# Designing a minibinder against HsaB

The target is HsaB, the reductase subunit of a flavin-dependent monooxygenase: MTLVTDLQPAELRRAFGRFPSGIAALCAEVDGAPQGIVASSFTVGVSLDPPLVMFAVQNSSRTWPVLKRAGRIGVSVLGTGHDGVCRQIASRDGDRFAGLSLHQADTGALFLDEAALWLECSVENEVPAGDHAVVLLRVHGYSTHGDRHEPLVFHGSAFRNLSVPAFA

The starting design is a 76-residue minibinder: SLNAEKIIVYDLSGKKVAVEEVKSVEKAPEYNVYIGTFKSGNIYKIEIFGDDDDPFSYSATDEKGNEYEIILIERR

The site on HsaB includes a helix carrying A10, E11, R13 and R14, a hydrophobic patch around I23, V38, A39 and F154, and a stretch from C86 to D93. The binder faces it with strands and loops.

All structures here are modelled, so every effect on binding is a prediction rather than a measurement. Each variant is built on the running best and compared with it.

## The polar rim and the loops

Problem: Binder E69, on strand 7, forms a salt bridge with target R14, hydrogen-bonds to S157 and lies against G156. What does E69->K do?

Solution: The predicted effect is negative, and the variant has no reliable bound pose. Lysine puts a positive charge beside an arginine, probably turning attraction into repulsion.

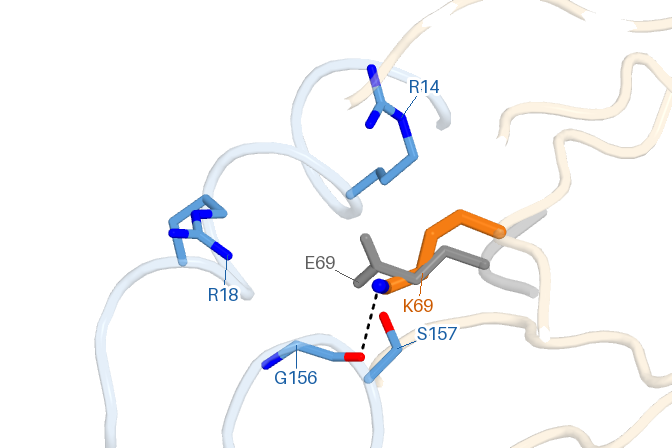
E69->K near target R14, R18, G156 and S157, with the old side chain gray, the new one orange and target residues blue. Each close-up shows one of several predicted models, with close polar atoms joined by dashes; the text follows the consensus of the predictions, so the two can differ.

Problem: Binder D52 sits in a loop against target R92. How does D52->N fare?

Solution: The predicted effect is neutral, so D52 stays. Asparagine still touches R92, while binder E69 loses contact with target G156. The charge at position 52 seems dispensable.

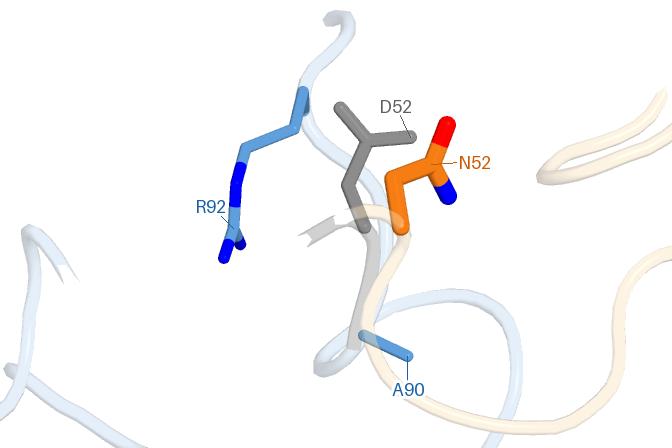
D52->N beside target A90 and R92.

Problem: What about D52->Q, at the same contact with target R92?

Solution: The modelled interface improves, and Q52 joins the running best. The partner is still R92, so the contacts offer no explanation. Since asparagine also removes the charge without a gain, glutamine's extra length may be what matters.

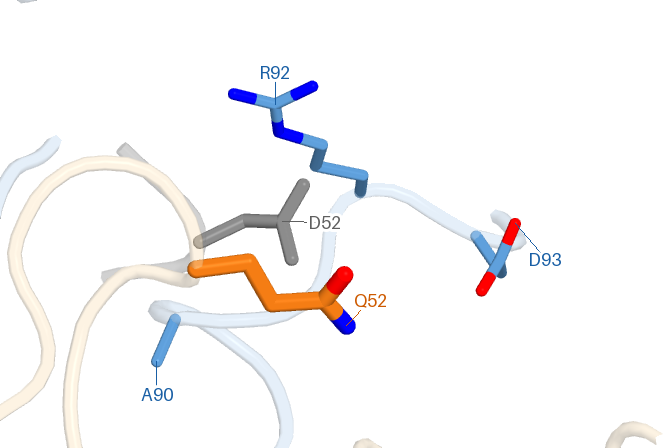
D52->Q with target A90, R92 and D93.

Problem: Binder Y31, a loop residue, rests on target R87, Q88 and S91. What follows from Y31->F?

Solution: The modelled interface holds steady, and tyrosine remains. Phenylalanine meets the same residues, suggesting that the ring makes the contact and the hydroxyl adds little.

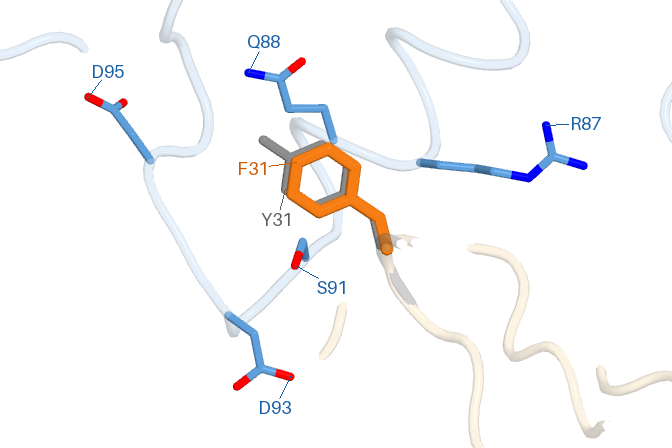
Y31->F next to target R87, Q88 and S91.

Problem: The neighboring binder N32 hydrogen-bonds to the backbone of target R87 and touches S91. What is the effect of N32->K?

Solution: This substitution is expected to hurt badly, and no dependable pose emerges. A short amide suits a nearby backbone partner, whereas lysine may overshoot it and bring positive charge close to target R87 and R92.

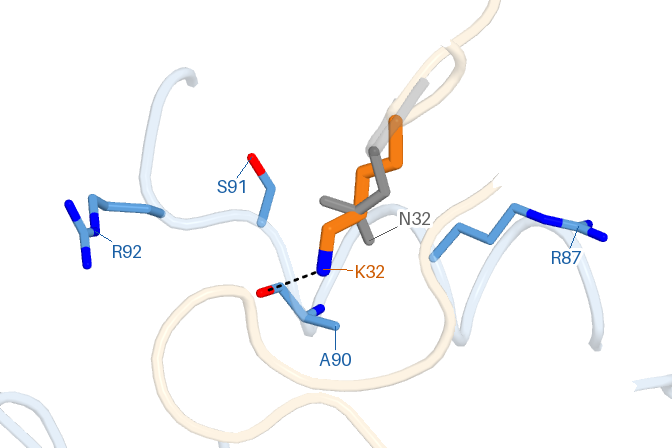
N32->K near target R87, A90, S91 and R92.

Problem: In the running best, binder loop residue D54 makes a salt bridge with target R13, hydrogen-bonds to H132 and contacts Q58. How does D54->E compare?

Solution: The modelled interface deteriorates sharply, leaving the binder's placement uncertain. The charge is unchanged, so geometry is the likely cause: an extra methylene may push the carboxylate past its partners.

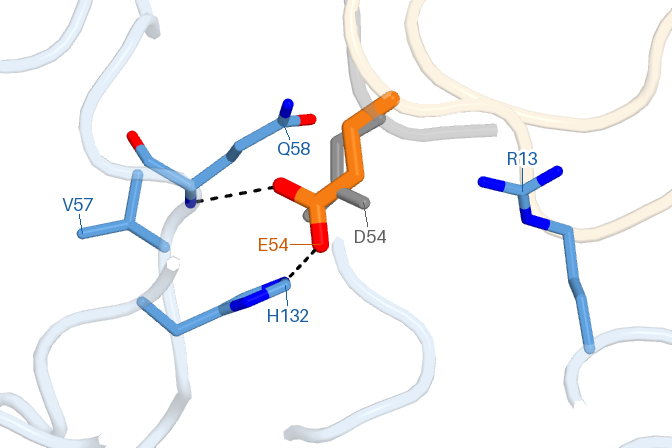
D54->E with target R13, Q58 and H132.

## The hydrophobic patch and its borders

Problem: Binder F56, on strand 6, nestles against target I23, V38, A39, S40 and F154. What happens with F56->H?

Solution: The predicted effect is negative. Histidine leaves the patch and touches target R13 instead. Binder F49 picks up target I23, S40 and C86 but loses S157, and binder E47 and Q52 lose their packing against target R87 and R92. A smaller, more polar ring apparently cannot hold this spot, and the interface rearranges.

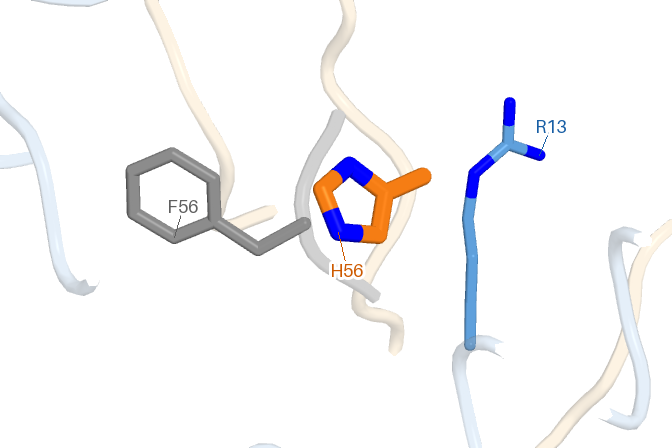
F56->H beside target R13, with the old binder laid onto the new pose.

Problem: Binder loop residue D53 forms a salt bridge with target R92. What does D53->E change?

Solution: It is expected to make little difference, and D53 is kept. Glutamate retains the bridge, adds one to target R62, and hydrogen-bonds to S61 and the R62 backbone. Exposed polar contacts compete with water and restrain a flexible side chain, which may cancel their benefit.

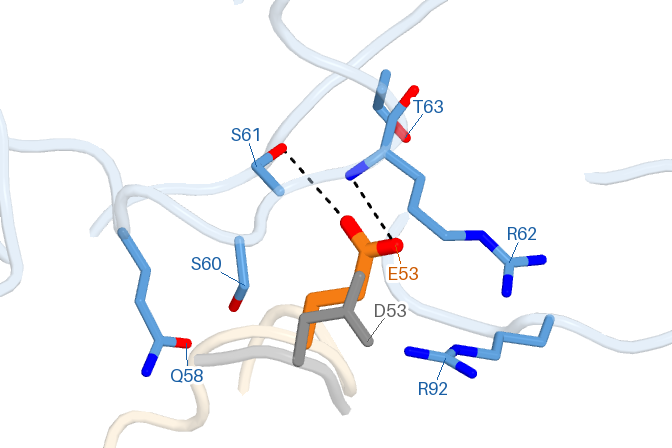
D53->E among target S61, R62 and R92.

Problem: Binder I71, on strand 7, leans on the target helix at A10, E11 and R14. How does I71->V turn out?

Solution: The substitution is expected to help, and V71 enters the running best. Valine keeps the same partners, and binder E69 now also packs against target R14. Trimming a carbon may let the strand settle more comfortably on the helix.

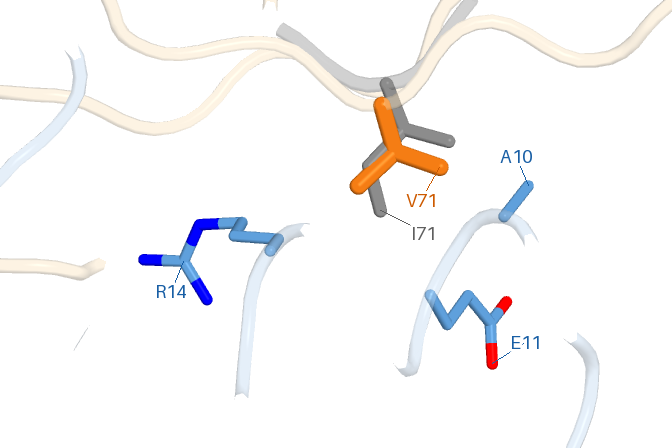
I71->V against target A10, E11 and R14.

Problem: With V71 in place, binder Y31 still lies on target R87, Q88 and S91. What does Y31->F do in this background?

Solution: Again the predicted effect is neutral, and the substitution is not adopted. The contacts persist, so either ring seems to serve.

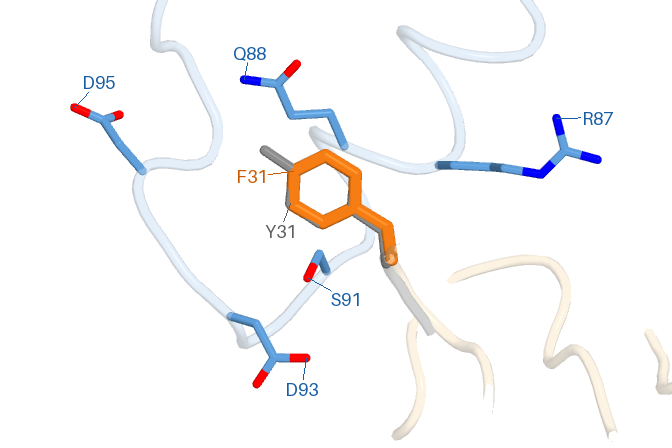
Y31->F alongside target R87, Q88 and S91.

Problem: F56->Y adds a hydroxyl to the binder ring that contacts target I23, V38, A39, S40 and F154. What is the result?

Solution: The predicted effect is strongly negative, with no trustworthy pose. A hydroxyl at the ring's tip may clash, or be buried without a hydrogen-bond partner. The swap that is harmless at position 31 is costly in reverse here.

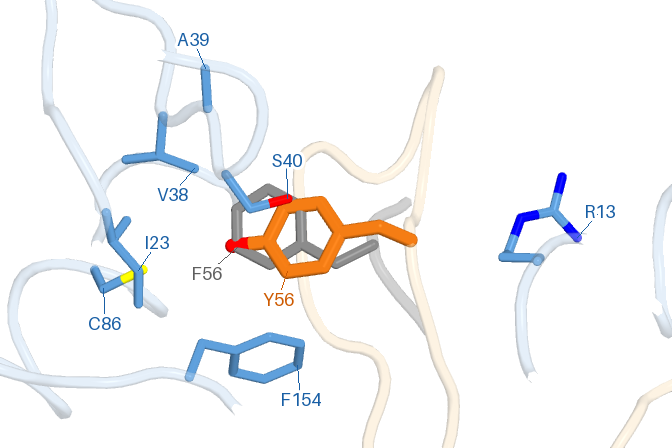
F56->Y with target I23, V38, A39, S40, C86 and F154.

Problem: Binder K27 on strand 3 grazes target D93, F56 occupies the hydrophobic patch, and I73 on strand 7 just reaches target A10. How does K27->M/F56->T/I73->K fare?

Solution: The modelled interface deteriorates severely, and the binder finds no convincing position. Small, polar threonine is a plausible culprit, given the other results at 56. But the variant also removes a positive charge near target D93 and adds one near an arginine-rich helix, so the causes cannot be separated.

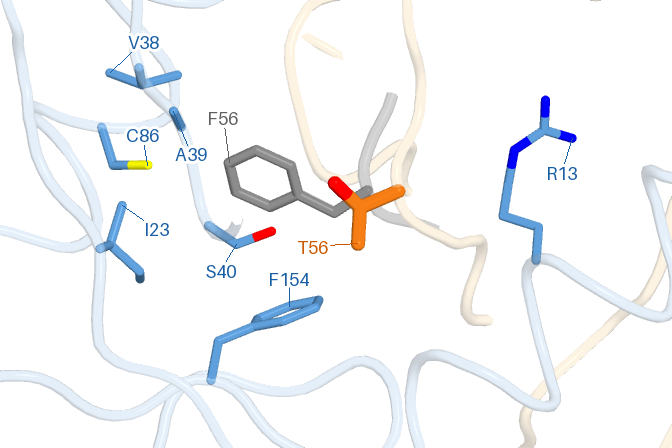
F56->T with target I23, V38, A39, S40, C86 and F154.

Problem: Binder I8 on strand 1 brushes target E11, and loop residue G50 brushes V38 and A90. Binder S57 on strand 6 touches target F154 and hydrogen-bonds to S157. What comes of I8->L/G50->S/S57->I?

Solution: Together they are expected to hurt a great deal. L8 packs against target E11, S50 hydrogen-bonds to R92, and I57 keeps F154 but loses the S157 bond. Elsewhere, binder F56 gains target R13, F49 loses S157, and Q52 and D53 both let go of R92. Added bulk at 50 or 57 may disturb the loop between them, though no substitution is tested alone.

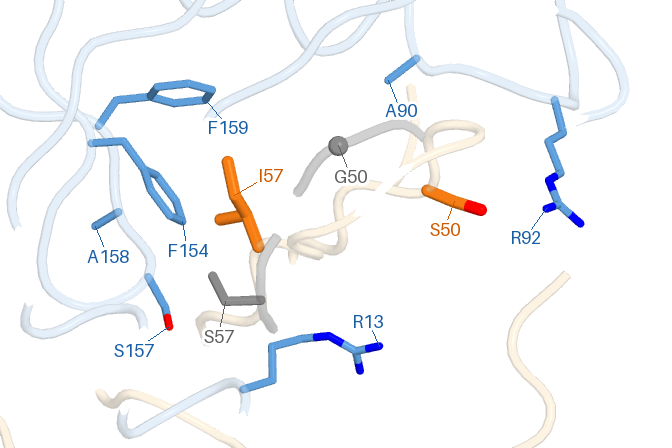
S57->I and G50->S near target A90, R92, F154 and S157.

Problem: F56->M puts a flexible hydrophobic chain where the binder's ring meets target I23, V38, A39, S40 and F154. How does it compare?

Solution: The predicted effect is negative. Methionine reaches only S40 and F154. Binder D54 also loses a hydrogen bond to the target Q58 backbone, and binder E69 loses a salt bridge with target R18. Hydrophobicity alone seems insufficient without a broad ring to cover the patch.

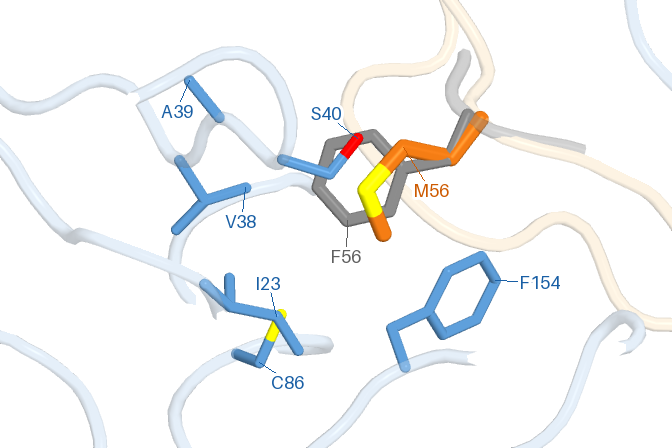
F56->M with target I23, V38, A39, S40 and F154.

Problem: Binder Y31 rests on target R87, Q88 and S91, F56 covers the patch, and S57 touches target F154 and bonds to S157. What does Y31->F/F56->W/S57->G do?

Solution: The modelled interface improves, and all three substitutions are carried forward. F31 keeps its partners, W56 holds the whole patch and extends to target C86, and G57 only skims R13, F154 and S157. Binder F49 gains target A158, while binder D54 loses its bond to the Q58 backbone.

Since Y31->F is neutral alone, the gain probably comes from position 56, 57 or both. Tryptophan offers more nonpolar surface, and glycine may give it room to settle, but neither is isolated.

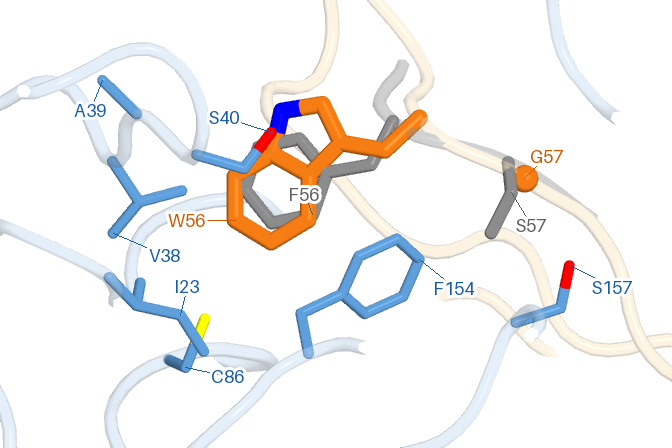
F56->W and S57->G with target I23, V38, A39, S40, C86, F154 and S157.

## What HsaB wants from a binder

The best design overall carries Y31->F/D52->Q/F56->W/S57->G/I71->V. Its modelled interface is confident, and it is predicted to be far better than the start.

Its sequence is: SLNAEKIIVYDLSGKKVAVEEVKSVEKAPEFNVYIGTFKSGNIYKIEIFGDQDDPWGYSATDEKGNEYEIVLIERR

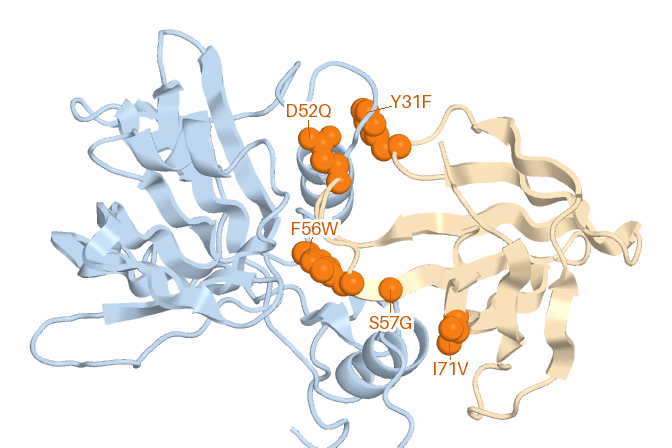
The final complex, with the target pale blue, the binder pale orange and side chains that differ from the start as orange spheres.

The predictions favor a large, mostly nonpolar aromatic at binder position 56, covering target I23, V38, A39, S40 and F154. Phenylalanine serves, and the best design pairs tryptophan with G57. Binder F49, never varied, adds packing around target F154 and F159. Histidine, tyrosine and methionine at 56 are all disfavored, as are the combinations containing T56 or I57.

Around this core, the models favor acidic or neutral polar side chains of the right length. These are glutamate at binder 69 for target R14 and R18, aspartate at 54 for target H132, and asparagine at 32 for the target R87 backbone. Glutamine is preferred at 52, although it is not among the final design's main contacts. Either acid suits 53, either phenylalanine or tyrosine suits 31, and valine is preferred to isoleucine at 71. On this arginine-rich surface, the predictions argue against lysine at 32 or 69, and against lengthening D54.